# A helical minibinder on a MaoC-like domain

Target, a MaoC-like domain-containing protein from Actinomycetes: MRKFTSAAEVEAASGEHLGESAWRTITQQQVDLFADATDDHQWIHVDPERAVAGPFGATIAHGYLSLAMLAAFSAEIIAIEGVRMSINYGLDRVRFLTPVRVGARVRSSADLLTATPGDAGLRICVRHTVEIDGEAKPALVAESLALLFW

Starting minibinder, 93 residues: RLVDKEKNLKKLKSKSNVEEAYEFLKDAASDIIDKLFDYAAAGKNYDDEIKEALEFIDEVISYLKEKYGSKGSEGISRYRALKNHVKRVFKKR

Predicted starting complex, target first:
């Protein structure tokens, strides 16, 4: 975990690698819960018997499930002291590169792209590369935007 | 090719202000990242392509410093991070 004690310390780290989260196994139960939450029950996600004969050989996670996990990954990678409020400001570029089979292990490897002071706080952009254990290409690359206030 | 250095430098230099330059540079960096993993996965010798990408990144950083000074700082930071990322991926192969 990368720990920062001030906004100035975050600014000074602009352009640096932040580290990695722990590995997490993607489970069918997790995918089924996401399908229920989003009403996306396509057979490639929720029907293991059919998916075994399908293009991926197993069910796969929704791309948006993998993206949604960024919050959990970020919490394992970065800690910033004294932040009063952190606002999810959005995303810049997001690319889904490799399907994530149920049973696969994923983690984020993060880089701080920019840290820009504003009137009352700091805007940061973090590139998350969500790796799949044993795969050469990541599941996704996403640039997350946050506003930090002290 | 990870990036066409001459074509992309020409496009960068045609931008009217730092905001337009930065939007272009975000797209160009994302394109390099997209291709980086394809090249690393292929397992071939890409030394010339890596060299061109690193030269492009260095020239972008130099151009932003000279043209925009402190206003170019976000682009400079992003491209320093990109350089580190390119090196990290190809160091592992």
């Amino acid at each position: 975990m990368r720990k920062f004690t001030s906004a100035a310390e975050v600014e000074a780290a602009s352009g640096e690698h932040l580290g990695e989260s722990a590995w997490r196994t993607i489970t069918q139960q997790q995918v089924d819960l996401f399908a229920d939450a989003t009403d996306d029950h396509q057979w490639i996600h929720v029907d293991p018997e059919r998916a075994v004969a399908g293009p991926f050989g197993a069910t796969i996670a929704h791309g948006y499930l993998s993206l949604a996990m960024l919050a959990a990954f970020s919490a394992e990678i970065i800690a910033i002291e004294g932040v009063r409020m952190s606002i999810n400001y959005g995303l810049d570029r997001v690319r889904f590169l490799t399907p994530v089979r149920v049973g696969a292990r994923v983690r984020s490897s993060a880089d701080l792209l920019t840290a820009t002071p504003g009137d009352a706080g700091l805007r940061i952009c973090v590139r998350h590369t969500v790796e799949i254990d044993g795969e050469a290409k990541p599941a996704l690359v996403a640039e997350s935007l946050a506003l930090l206030f002290w | 090719r990870l990036v066409d250095k001459e074509k992309n430098l020409k496009k960068l230099k045609s931008k009217s202000n730092v905001e337009e330059a930065y939007e272009f540079l975000k797209d160009a960096a994302s394109d390099i990242i997209d291709k980086l993993f394809d090249y690393a996965a292929a397992g071939k010798n890409y030394d010339d392509e890596i060299k061109e990408a690193l030269e492009f990144i260095d020239e972008v950083i130099s151009y932003l410093k000279e043209k925009y000074g402190s206003k170019g700082s976000e682009g400079i930071s992003r491209y320093r991070a990109l350089k580190n990322h390119v090196k990290r991926v190809f160091k592992k192969r």

The site lay across the target's strands and neighbouring loops. Helix 2 of the binder faced the target's basic R93, R95 and K137, along with V141 and P138. Helix 4 ran past L113, R127 and E143 to the loop around G15. All the structures and binding effects we will look at were predicted by computation, and none was measured.

## Helix 4 and the strands around R127

We begin with H85Y in the binder's helix 4, which was expected to help. The histidine had rested against the target's R127 and hydrogen-bonded to it. Tyrosine kept the packing and bonded to T129 instead, perhaps because its hydroxyl reached farther. This mutant became the running best.

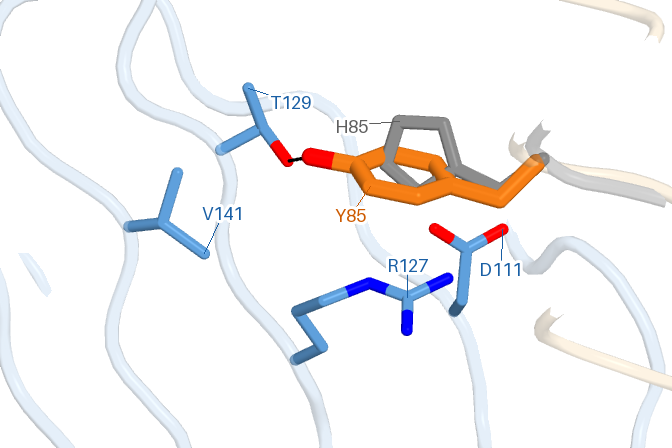
H85Y beside target R127 and T129, with the old side chain gray, the new one orange and the target blue. Throughout, dashed lines are the polar contacts of just the one model drawn; the text goes by what most predictions agree on, which may be fewer bonds.

R78N, on the same helix, was expected to hurt badly. Arginine had formed a salt bridge with the target's E143, whereas the mutant could not be placed on the target with confidence. Asparagine is short and neutral, and it may have lacked the reach to engage this patch.

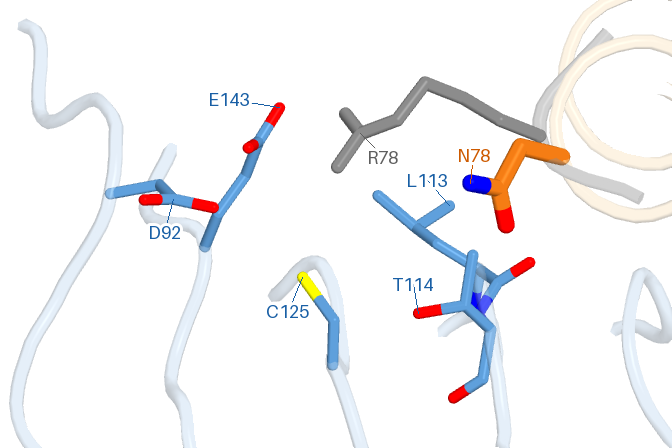
R78N overlaid on the earlier pose, near target D92, L113 and E143.

A40K, R80K and Y85L came together and were expected to help. L85 still lay against the target's R127 but gave up the bond to T129, so that bond was apparently dispensable. K40 in helix 2 just brushed the target's A136, and position 80 lost its faint touch on G15. Elsewhere, the binder's E23 gained a salt bridge and a backbone hydrogen bond with R93. No one substitution could take the credit, and all three joined the running best.

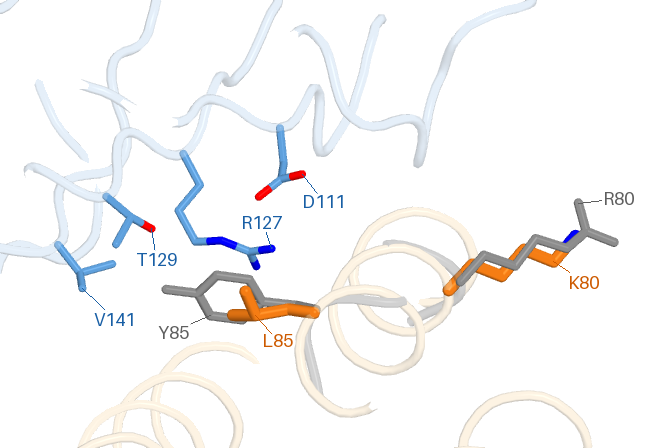
Y85L and R80K, with target D111, R127, T129 and V141.

## The edge at R95 and K137, and the patch at D111

The pair D34Y and D38I in helix 2 was expected to hurt severely. These aspartates had formed salt bridges with the target's R95 and K137, respectively, and without them no reliable complex emerged. Removing two negative charges opposite a positive surface was a plausible cause.

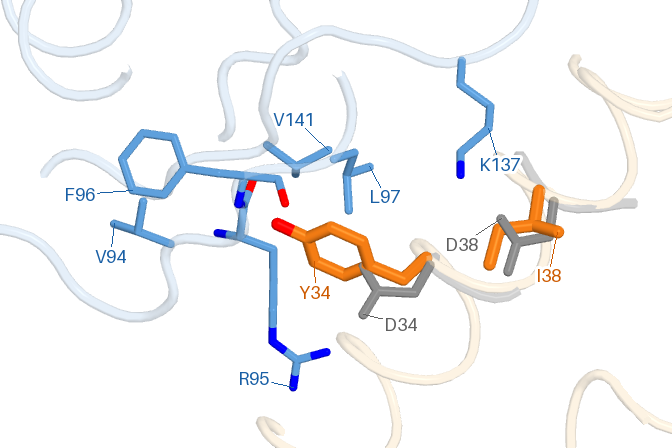
D34Y and D38I overlaid on the earlier pose, near target R95, L97 and K137.

Back on helix 4, L85F with R88E was expected to hurt a great deal. L85 had leaned on the target's R127, while R88 had lain against H17 and paired with D111. The mutant's placement was uncertain. Since tyrosine had fitted at 85, I would suspect the glutamate, which could repel D111, although the two were not tested apart.

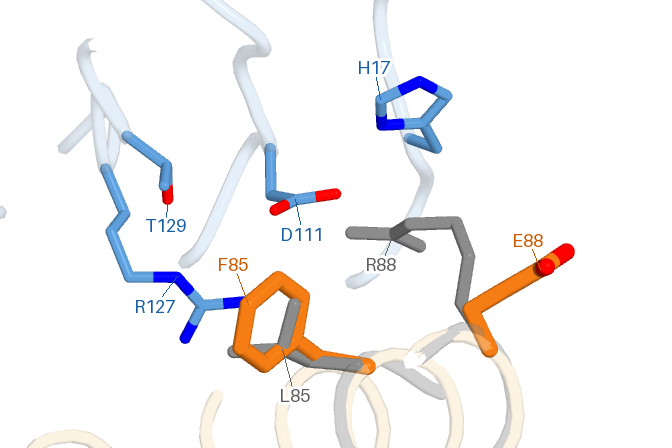
L85F and R88E overlaid on the earlier pose, near target H17, D111 and R127.

A41L alone was also expected to do serious harm. This alanine in helix 2 had sat against the target's K137, and with leucine there the model found no dependable binding position. Probably there was too little room for a larger side chain.

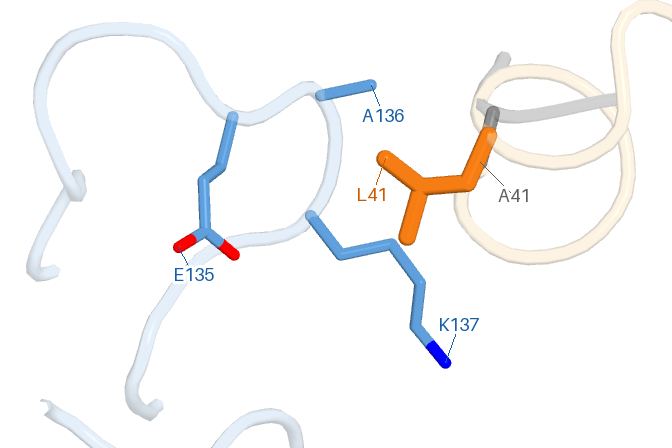
A41L overlaid on the earlier pose, near target E135, A136 and K137.

For D31E, I33L and D38Y together, the expectation was that they would hurt greatly. D31 had paired with the target's R95, I33 had contacted R127 and V141, and D38 had paired with K137. The mutant gave no trustworthy complex. Losing the charge at 38 was one candidate cause, but even conservative substitutions like the other two alter reach and shape.

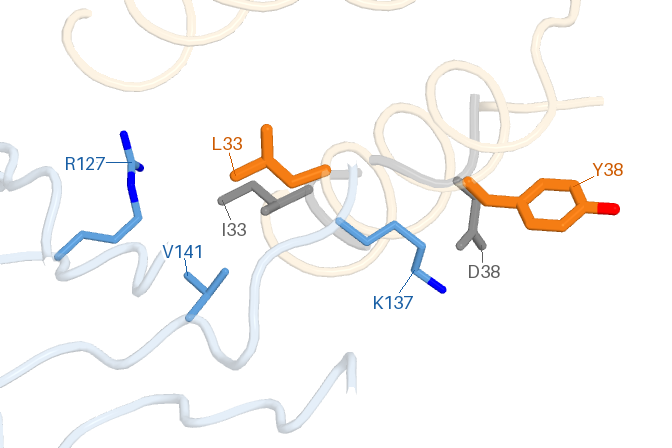
I33L and D38Y overlaid on the earlier pose, near target R127, K137 and V141.

## Helix 2 at D92 and R93

K26Y was expected to hurt. Lysine had lain along the target's D92 and R93, forming a salt bridge with D92, while tyrosine held on to neither. The binder's E23 also let go of R93, and D31 of R95. The attraction to D92 seemed worth having despite the like charge of R93 next door.

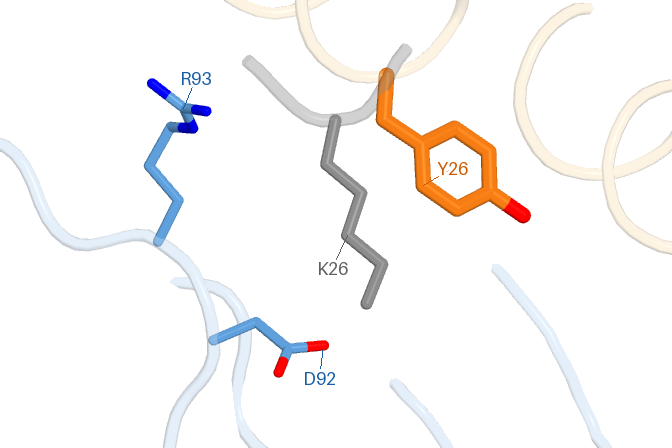
K26Y beside target D92 and R93.

Reversing a charge with E23R was likewise expected to hurt. Glutamate had held the target's R93 through a salt bridge and a backbone hydrogen bond, but arginine hardly reached it. An attraction had presumably given way to repulsion.

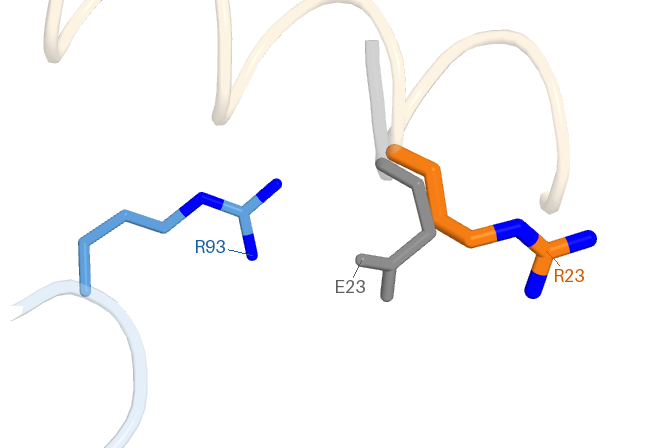
E23R beside target R93.

## The middle of the interface

Three aromatic substitutions in helix 2, I33Y, F37W and D38W, were expected to hurt heavily. Y33 stayed on the target's V141 and traded packing on R127 for a hydrogen bond to T129. W37 kept the phenylalanine's contacts with T129 and P138 but lost K137, where W38 now packed in place of a salt bridge. The binder's D31 and D34 also lost contacts with R95. The added bulk may have shifted the helix without making up for the lost charge pairs.

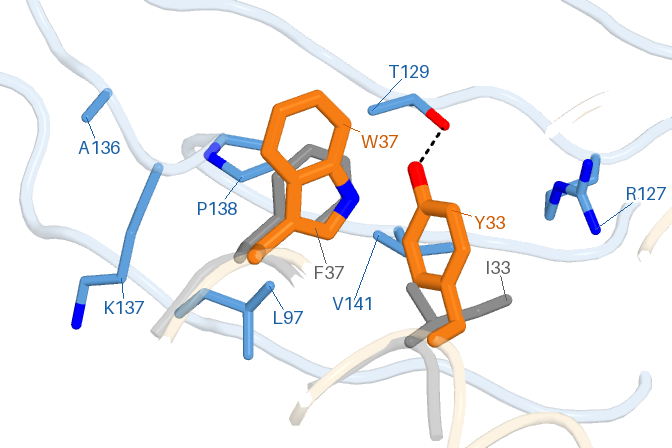
F37W and I33Y among target R127, T129, K137, P138 and V141.

S30D with A41G was expected to make little difference. Serine had simply rested on the target's R95. Aspartate added salt bridges to R93 and R95, but it also sat near the negative E143. G41 lost the alanine's contact with K137, and the binder's E23, K26 and D31 each lost an interaction. Gains and losses may have cancelled, and the running best stayed as it was.

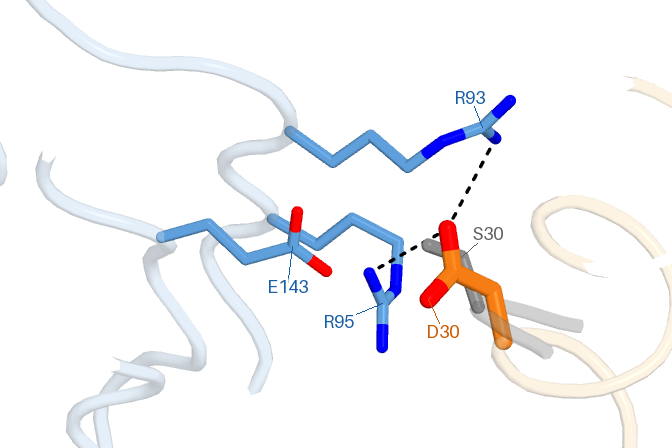
S30D beside target R93, R95 and E143.

The combination of D31Y, K40Y and R78Y was expected to hurt. Y31 lost the salt bridge to the target's R95, while Y40 settled against A136. Y78 exchanged salt bridges with D92 and E143 for packing and hydrogen bonds at L113 and E143. Meanwhile the binder's I33, D34 and F37 each lost a packing contact, so a loosened helix 2 may have outweighed the new interactions.

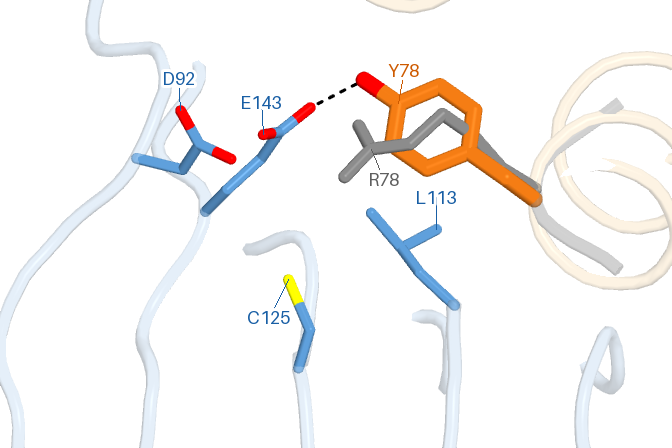
R78Y beside target D92, L113 and E143.

## Both helices, from R93 across to G15

D27N, E74T and A81H were expected to hurt sharply, and this mutant had no convincing position on the target. D27 had paired with the target's R93. In helix 4, E74 had contacted T114, T116 and R123, and A81 had sat against G15. Two charges were gone, and histidine might have crowded the glycine, but the effects could not be separated.

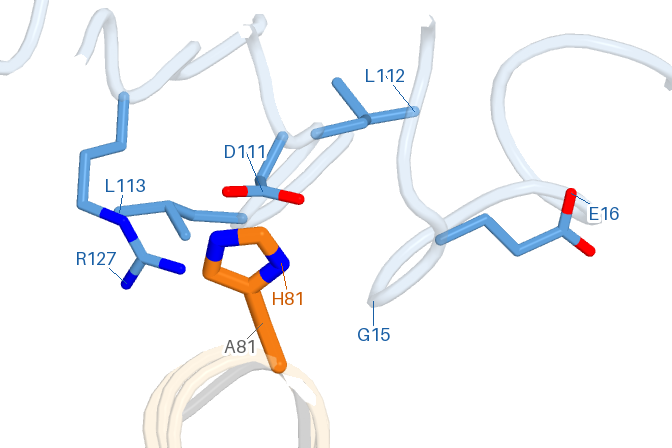
A81H overlaid on the earlier pose, near target G15, L113 and R127.

On its own, D27Y was expected to hurt badly. The salt bridge to the target's R93 vanished, and tyrosine found no lasting contact. The binder's E23 lost its hold on R93 too, suggesting that D27 supported a small network around that arginine.

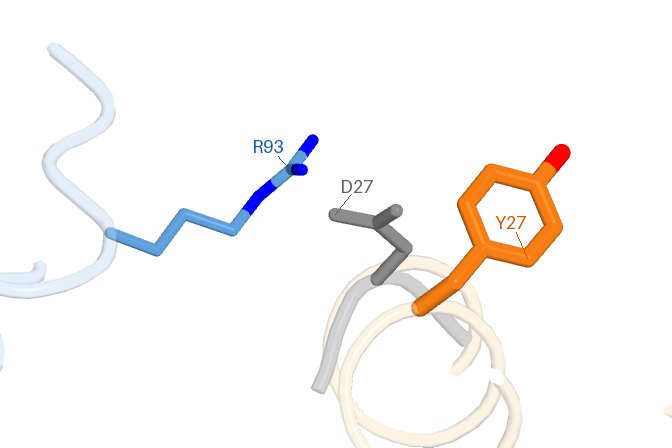
D27Y beside target R93.

D34F with A41L was expected to hurt severely as well. D34 had packed and paired with the target's R95, and A41 had touched K137, but no credible complex remained. Because A41L had been so damaging by itself, this told us little about phenylalanine at 34.

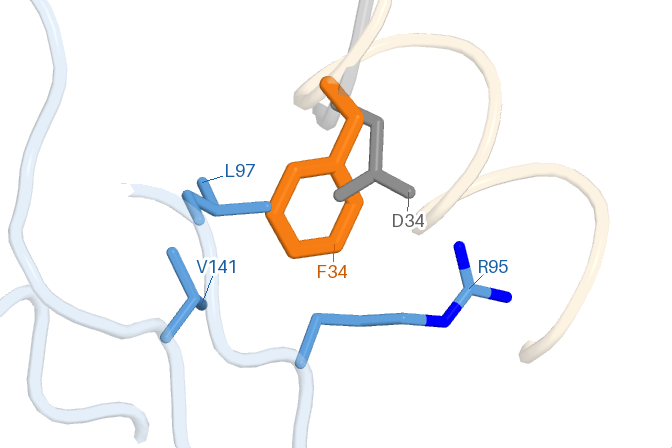
D34F overlaid on the earlier pose, near target R95, L97 and V141.

L2I with R78Y was expected to help. Position 2, in a binder loop, had no stable target contact before or after. Y78 again gave up arginine's salt bridges, lying against the target's L113 and E143 and hydrogen-bonding to E143. The binder's S30 gained a hydrogen bond to R95 and D34 reached L97, though a few contacts faded, including D31's salt bridge. Tyrosine, with a broad ring and a polar tip, was the likelier contributor, which would point to its companions as the trouble in the earlier triple mutant. Both substitutions entered the running best.

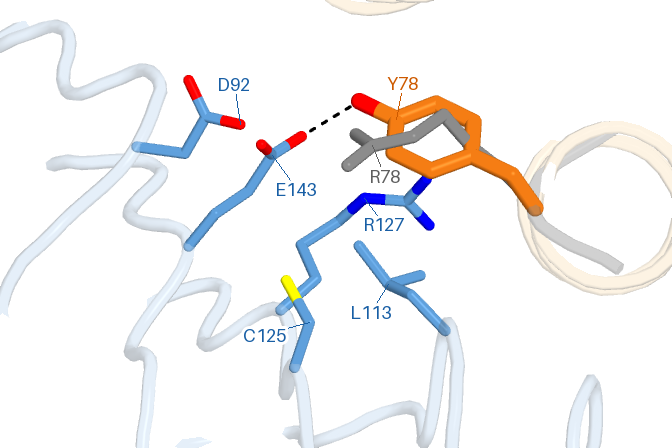
R78Y beside target D92, L113, R127 and E143.

S30F, K40R and L82M together were expected to hurt greatly. F30 lost serine's hydrogen bond but spread across the target's R93, R95, V141 and E143. R40 added a bond to the backbone of A136, and M82, like the leucine, only grazed R127. However, the binder's D34 lost both its packing and its salt bridge with R95. The new ring may have disturbed that pairing, at a cost its extra contacts could not repay.

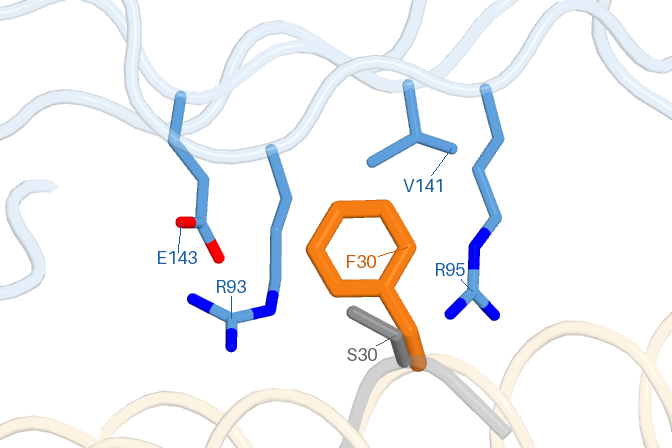
S30F among target R93, R95, V141 and E143.

## What the predictions favor

The best design overall carried L2I, A40K, R78Y, R80K and H85L relative to the start. It was expected to bind far better, and its interface was modelled with confidence.

Its sequence: RIVDKEKNLKKLKSKSNVEEAYEFLKDAASDIIDKLFDYKAAGKNYDDEIKEALEFIDEVISYLKEKYGSKGSEGISYYKALKNLVKRVFKKR

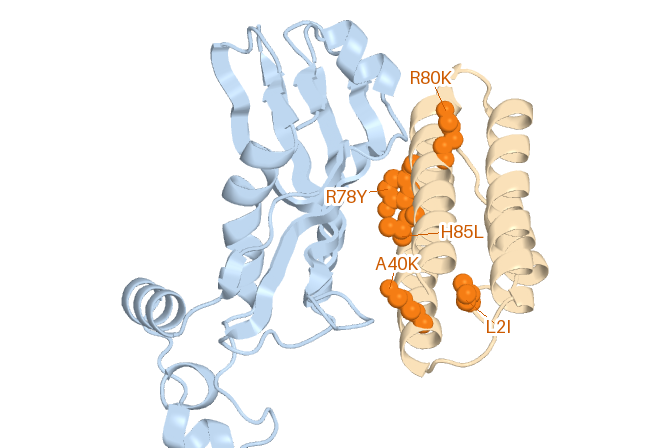
The final complex, with the target pale blue, the binder pale orange and the changed side chains as orange spheres.

So what did this target want? Along helix 2, the predictions favored acidic side chains at E23 and D27 for the target's R93, and lysine at 26 for D92. They also favored keeping D34 opposite R95 and D38 opposite K137, although those two were only changed in groups. I33 and F37 supplied the nonpolar packing, and positions 30 and 41 appeared to suit small residues.

Along helix 4, the models favored a long side chain at 78, with tyrosine covering the target's L113 and bonding to E143. Position 85 accepted tyrosine or leucine. The best design also kept R88 opposite D111, E74 against T114 and T116, and the small S77 and A81 beside G15.

The predictions argued against reversing the charge at 23, shortening 78 to asparagine, enlarging 41 and trading helix 2's charges for aromatic rings. Extra contacts from a bulky residue counted for little when the surrounding salt bridges came apart.